# A minibinder against bacterial ribosomal protein L6

The starting design is a 70-residue minibinder that lays a helix and a strand against its target, the bacterial 50S ribosomal protein L6. Every structure and binding outcome described here comes from computational prediction, and none has been measured.

Target sequence: MGKISKKPISIPKDVEIEIIDEKIKVKGLLGALDYVCPKFIKIKKDDGHLRVEIEDQNNLEEKAMQGTATRLIENMLEGVTRGFEKRLQLVGIGFNAFVPQEGSLILNIGFSHPVKFKIPSGIKAGVEKGATITIKGIDKQLVGETAARIRQLRKPDVYKGKGIKYEDEEIRKKAMKKVVAPTA

Starting design: SGPAMRRLRQLNRKSKREPLPQSEVVEVFDLIFEVADQQPELHIKWDYEKYENGVKIYVWPWRPGESPQQ

A model of the two together, with the target as the first chain:
Amino acid sequence: MGKISKKPISIPKDVEIEIIDEKIKVKGLLGALDYVCPKFIKIKKDDGHLRVEIEDQNNLEEKAMQGTATRLIENMLEGVTRGFEKRLQLVGIGFNAFVPQEGSLILNIGFSHPVKFKIPSGIKAGVEKGATITIKGIDKQLVGETAARIRQLRKPDVYKGKGIKYEDEEIRKKAMKKVVAPTA
Amino acid sequence: SGPAMRRLRQLNRKSKREPLPQSEVVEVFDLIFEVADQQPELHIKWDYEKYENGVKIYVWPWRPGESPQQ
């Protein structure tokens, strides 16, 4: 179900917009992003707003792409002004992480040897006390993908929840009601 | 023990006295991975403390059954 009527996209105050042919460039305090639209999409700048227009209002594929382009542009505006962040938490005794240099994340996550993860360009990783990994960037998709790849190095187990979880992730644990000696 | 382990011990001792500069912090982790490759049975734990002028890095390599004092 495509969206038939769209509100204009508000341009944040300190954002520069450049539209050349099918390409829109968005520049803000945190950086710049660009996007190349399908030819049937026209982006018009009008008094502090952007409008995403399509050639054929009766074409379902064009309507779907109109919605996708609208969300992408909204994410670009948010990315260059506020940025995106995902937070991961290390759960386990002795687990930690460190960024020894830009682009490299080293983890102790319960294996006999440390794990090295290469941080992609455009992402800034950090580690806070309490073993929280922060993943920041202006590209929403890249931030999410990077966080997911790090979590996949050791997904939380179902017994003690040990591993790497999203900070807001709820871990369902098994066998918490087994007849075993309680931890003292 | 090989040259990588000897250099790692040297940097570990230096780190006890003073925070390491950035180039040596990178070297410590490169050496940790090199040692891990050369001695797969060796367990390696590490921890760190950040300072304004560098990082102290603590490294505890041991073999299961020969664990050092904690």
């Amino acid at each position: 179900m495509g969206k038939i009527s769209k509100k204009p996209i508000s341009i944040p105050k300190d954002v520069e917009i450049e539209i050349i042919d099918e390409k829109i460039k968005v520049k803000g305090l945190l950086g710049a992003l660009d996007y190349v639209c399908p030819k049937f999409i026209k982006i018009k700048k009008d008094d502090g707003h952007l409008r995403v227009e399509i050639e054929d209002q009766n074409n379902l594929e064009e309507k779907a792409m109109q919605g996708t382009a609208t969300r992408l542009i909204e994410n670009m505006l948010e990315g260059v002004t506020r940025g995106f962040e995902k937070r991961l938490q290390l759960v386990g005794i002795g687990f930690n992480a460190f960024v020894p240099q830009e682009g490299s994340l080293i983890l102790n996550i319960g294996f006999s040897h440390p794990v090295k993860f290469k941080i992609p360009s455009g992402i800034k990783a950090g580690v806070e006390k309490g073993a929280t990994i922060t993943i920041k960037g202006i590209d929403k998709q890249l931030v999410g993908e990077t966080a997911a790849r790090i979590r996949q190095l050791r997904k939380p187990d179902v017994y003690k929840g040990k591993g790497i979880k999203y900070e807001d992730e709820e871990i369902r644990k098994k066998a918490m009601k087994k007849v075993v000696a309680p931890t003292a | 023990s090989g040259p990588a382990m000897r250099r790692l011990r040297q940097l570990n001792r230096k780190s006890k006295r003073e925070p390491l500069p950035q180039s040596e912090v990178v070297e410590v982790f490169d050496l940790i991975f090199e040692v891990a490759d050369q001695q797969p049975e060796l367990h390696i734990k590490w921890d760190y403390e950040k300072y304004e002028n560098g990082v102290k890095i603590y490294v505890w390599p041991w073999r299961p059954g020969e664990s050092p004092q904690q």

The binder's helix 2 runs across the target, with V25, F29 and F33 covering a nonpolar patch formed by target F98, P100, I106 and P114. Binder strand 1 lies alongside, hydrogen bonding through the backbone of I44 to target S112 and through that of W46 to target N96 and N108. Just before this strand, the backbone of binder L42 bonds to target H113.

Mutations are always in the binder, and all target residues named here are numbered 96 or higher. Each variant is compared with the working design, the best one up to that point.

## The binder's strands

The first mutation is W46F, in strand 1. Besides its backbone bonds, the tryptophan touches target N96, A97, F98, I106, L107, N108 and P114 and makes a further hydrogen bond to N108. The variant is predicted to bind far better and becomes the working design. F46 keeps the backbone bonds and the contacts with F98, I106, N108 and P114, giving up the rest, while binder I44 gains contact with target P114. The smaller ring probably fits more comfortably and lets the strand settle against the target.

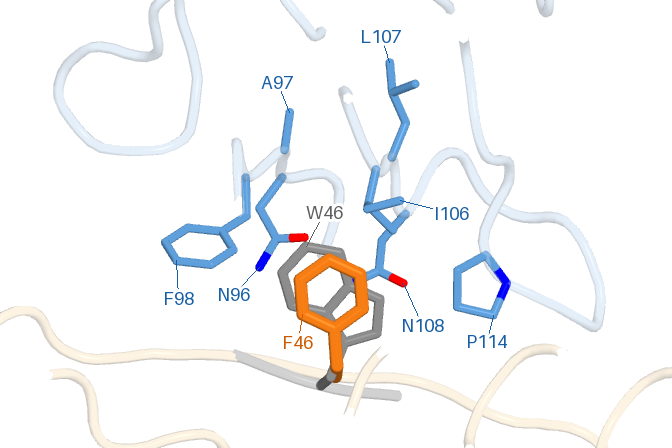
W46F among target N96, A97, F98, I106, L107, N108 and P114, with the old side chain in gray, the new one in orange and target residues in blue. Throughout, dashed lines are the polar contacts of just the one model drawn; the description keeps to bonds found in a majority of the models.

P61L replaces a strand 2 proline that has no consistent contact with the target. Computed binding goes up, and the mutation is carried forward. Leucine also stays clear of the target, so the contacts do not explain the gain. Proline lacks a backbone NH and suits strands poorly, so the benefit may lie in the binder's own fold.

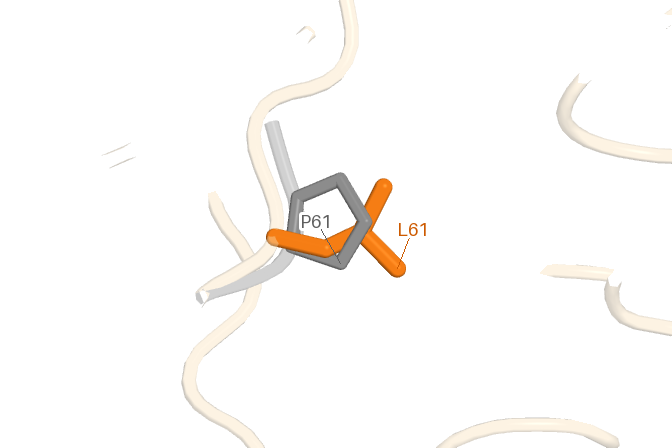
P61L, with no target residue near enough to be drawn.

## Helix 2 and the neighboring strand

Q22M+F29W changes two helix positions. Q22 hydrogen bonds to the backbone of target P100, and F29 rests against target F98, P100 and I106. The variant scores far below the working design. The prediction cannot place it on the target with confidence, so there are no new contacts to interpret and neither mutation can be singled out from this result.

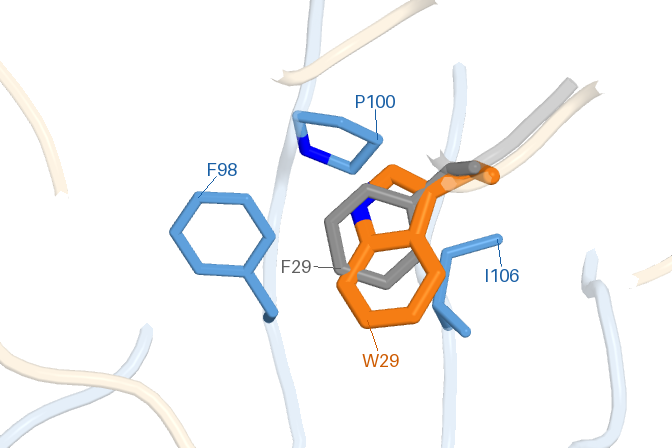
F29W with target F98, P100 and I106.

A36V enlarges an alanine farther along the helix that touches target H113. Predicted binding is about the same, and A36 stays. Valine meets the same histidine and reaches nothing new, suggesting that a little extra bulk is tolerated but brings no benefit.

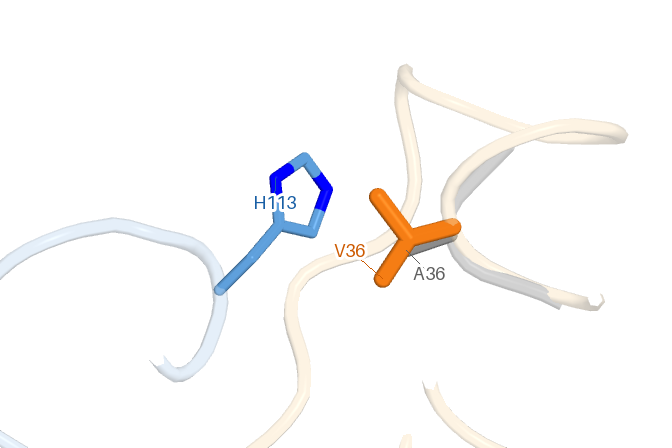
A36V beside target H113.

F29V puts a small, branched side chain in place of the ring lying on target F98, P100 and I106. This is predicted to diminish binding. Valine still reaches those residues, but binder F46 loses its backbone bond to target N108, and binder K50 loses contact with target F98. Valine probably fills the space less well, shifting the binder enough to disturb strand 1.

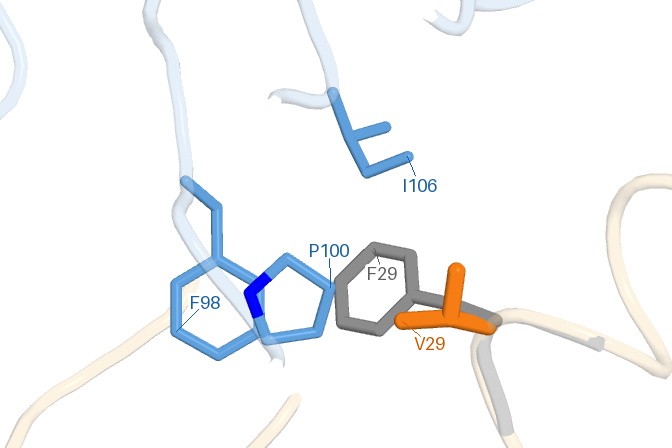
F29V with target F98, P100 and I106.

Q22K swaps out the glutamine that bonds to the backbone of target P100. The variant scores level with the working design and is not kept. Lysine only grazes P100 and the hydrogen bond is gone, which suggests that this bond contributes little.

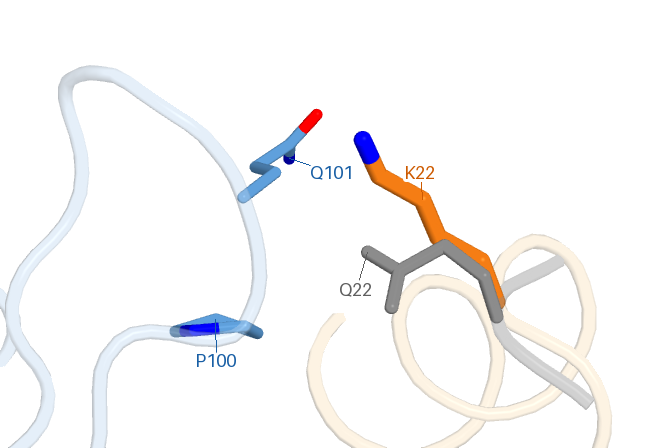
Q22K near target P100 and Q101.

On strand 1, K45M replaces a lysine that just brushes target N108 and G110. Computed binding hardly moves, so K45 remains. Methionine makes only glancing contact with N108, and the position seems too peripheral for the loss of charge to matter.

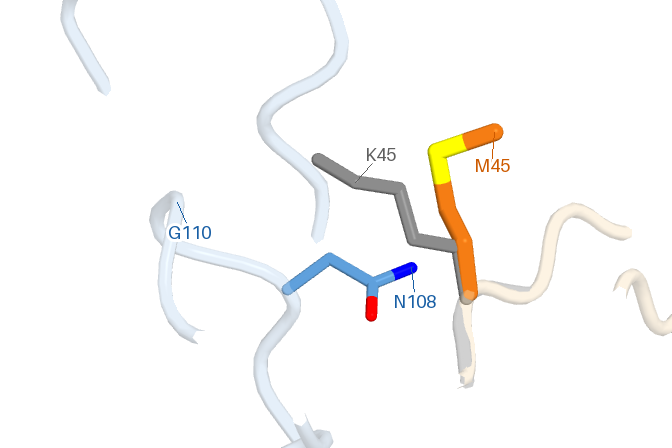
K45M near target N108 and G110.

F29W is then made alone, enlarging the ring that sits on target F98, P100 and I106. It is predicted to bind far worse. Tryptophan touches the same residues, while binder F33 loses target V115 and binder F46 picks up target L107. The larger ring likely forces the helix and strand to sit differently. This mutation alone could account for the drop seen with Q22M+F29W.

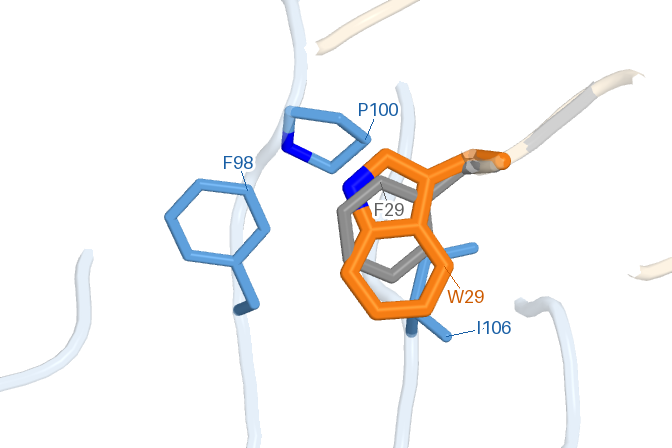
F29W as a single mutation, with target F98, P100 and I106.

## Around target F98 and the H113 loop

K50E+W60Y alters both strands. K50 lies against target F98, whereas W60 makes no lasting contact with the target. The pair is predicted to boost binding and joins W46F and P61L in the working design. E50 still touches F98 and Y60 stays off the target, so the contacts offer no explanation. The target is rich in lysine and arginine, which may favor a more negative binder, but the gain could equally come from Y60 acting within the binder's fold.

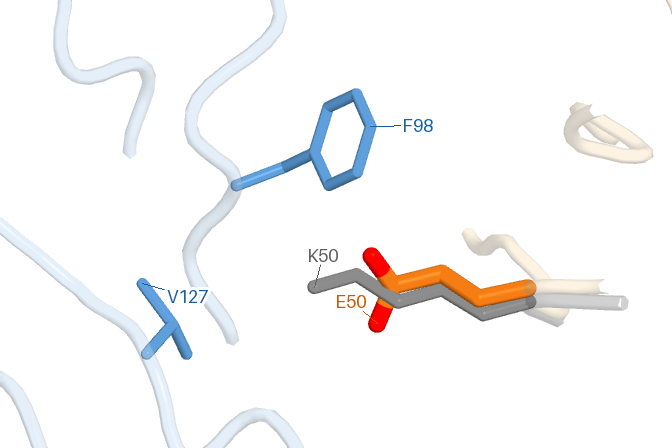
K50E with target F98 and V127.

F29R+L42R introduces arginines at the ring covering target F98, P100 and I106 and at the loop residue whose backbone bonds to target H113. Computed binding goes down. R42 preserves that bond. R29 keeps P100 and I106 and forms hydrogen bonds to target Q101 and S104, but both it and binder E50 lose F98, while binder F46 gains target L107. The new polar bonds may be poor compensation for uncovering F98, although either arginine could contribute to the loss.

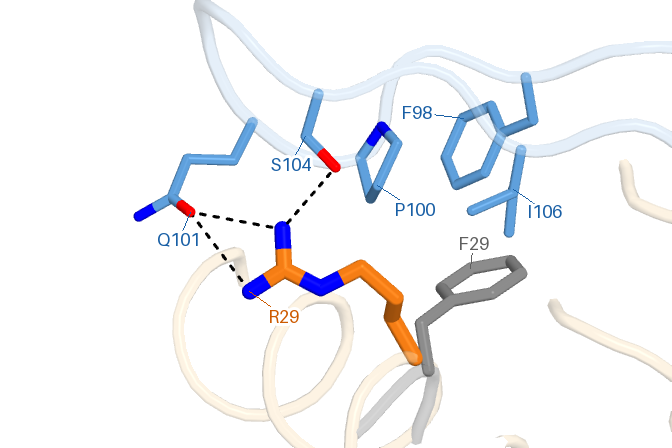
F29R with target F98, P100, Q101, S104 and I106.

L42A+F46M trims that same loop residue and replaces the strand 1 ring that touches target F98, I106, N108 and P114. The variant is predicted to bind far worse. A42 still bonds to target H113, but a backbone bond from binder P40 to H113, present in the working design, disappears. M46 retains only its contact with I106 and its backbone bond to N108, losing the bond to target N96. A flexible methionine plausibly cannot fill the space as a flat ring does, though its effect is not separated from that of L42A.

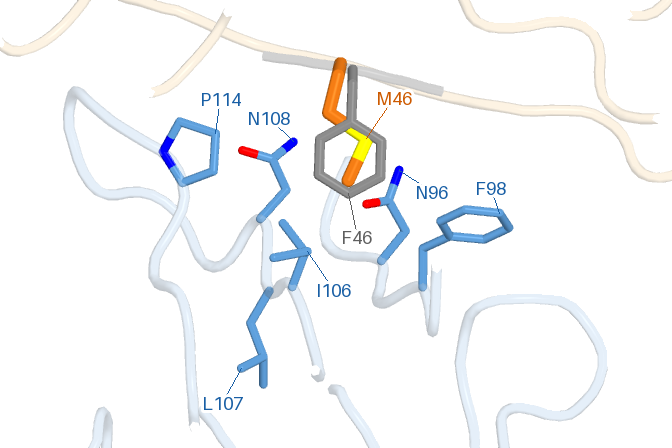
F46M with target N96, F98, I106, L107, N108 and P114.

## The flanks and aromatic center of the interface

Q22S+A36Q changes both ends of the helix's binding face, where Q22 bonds to target P100 and A36 touches target H113. It scores far below the working design. S22 no longer engages the target, while Q36 still meets H113. Since Q22K loses the P100 bond at no evident cost, crowding by the longer glutamine at 36 is a reasonable suspect, but neither mutation is tested alone.

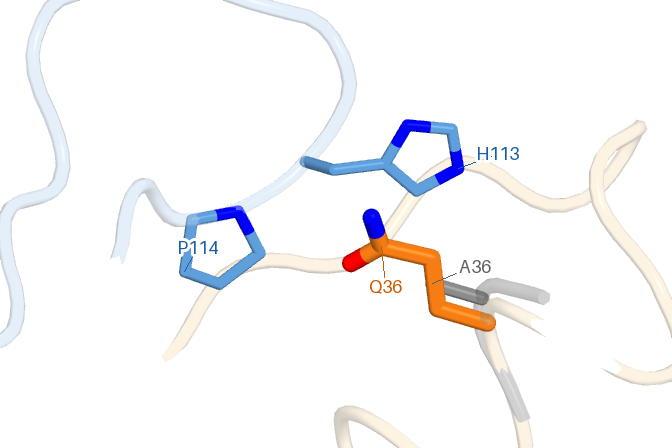
A36Q beside target H113 and P114.

F29L+E50N changes two residues that touch target F98, with F29 also covering P100 and I106. Computed binding falls steeply. L29 keeps F98 and P100 but loses I106, and N50 only skims F98. Binder V25 also loses the contact with target P100 that it has in the working design. Thinner coverage of the nonpolar patch is a likely cause, and both mutations may share in it.

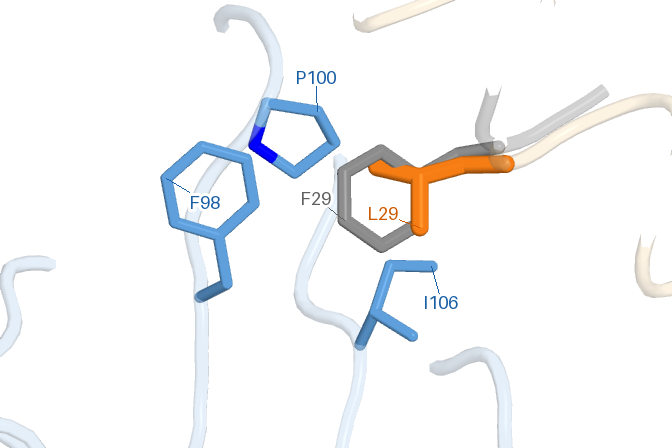
F29L with target F98, P100 and I106.

F46Y+E50N adds a hydroxyl to the ring lying among target F98, I106, N108 and P114, and again replaces the glutamate resting on F98. The combination is predicted to diminish binding. Y46 keeps the ring's contacts and adds hydrogen bonds to the backbone of F98 and I106. However, its own backbone bond to target N96 is lost, as is the bond from binder P40 to target H113, and N50 hardly reaches F98. Making room for the hydroxyl may displace the strand, but E50N could also be responsible.

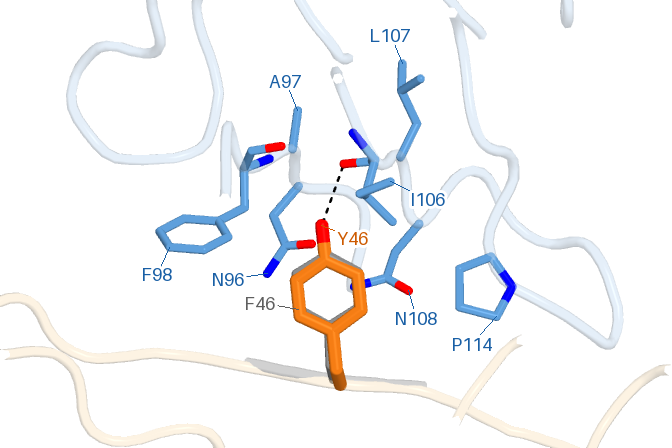
F46Y with target N96, A97, F98, I106, L107, N108 and P114.

A36L places a leucine where alanine touches target H113. It is predicted to bind worse. Leucine still meets H113, but binder I32 loses target P114, F33 loses target V115, and P40 loses its bond to H113. The longer side chain appears to prop this end of the helix away from the target, consistent with the tolerance for the shorter valine and the drop in the A36Q variant.

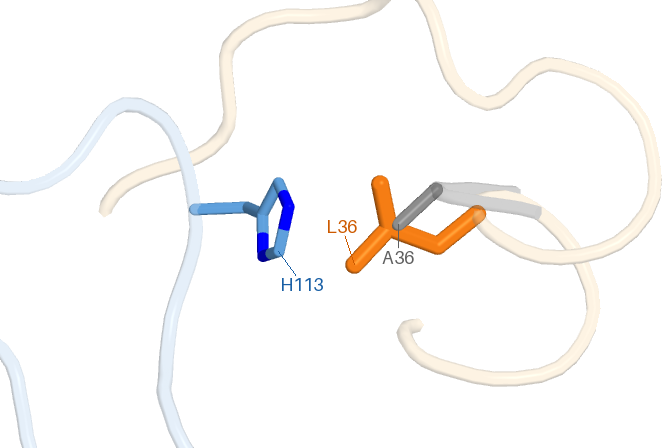
A36L beside target H113.

## What L6 wants from a binder

The best design overall carries W46F+K50E+W60Y+P61L. It is predicted to bind far better than the starting design, with a confidently modelled interface.

Final design: SGPAMRRLRQLNRKSKREPLPQSEVVEVFDLIFEVADQQPELHIKFDYEEYENGVKIYVYLWRPGESPQQ

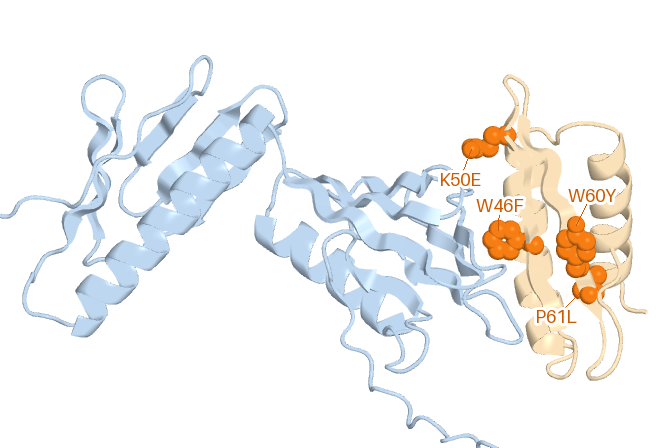
The whole final complex, with the target in pale blue, the binder in pale orange and the side chains that differ from the start as orange spheres.

The predictions favor phenylalanine at binder positions 29 and 46, together covering target F98, P100, I106 and P114. Tryptophan scores far below it at both, and valine scores below it at 29. Leucine or arginine at 29 and methionine or tyrosine at 46 also appear in lower-scoring variants, though always with a second mutation.

Around these rings, the modelled interface uses nonpolar V25, I32, F33, I44 and V55, with Y48 against target A97 and F98. It is edged by backbone bonds from binder P40 and L42 to target H113, I44 to S112, and F46 to N96 and N108. Positions 22 and 45 each tolerate a substitution. L61 and the E50 and Y60 pair are favored for reasons the contacts do not reveal.

The predictions also favor keeping position 36 small, as alanine or valine, and avoiding longer side chains against target H113. Above all, they argue against giving up the fit of the two phenylalanines for extra bulk or extra hydrogen bonds.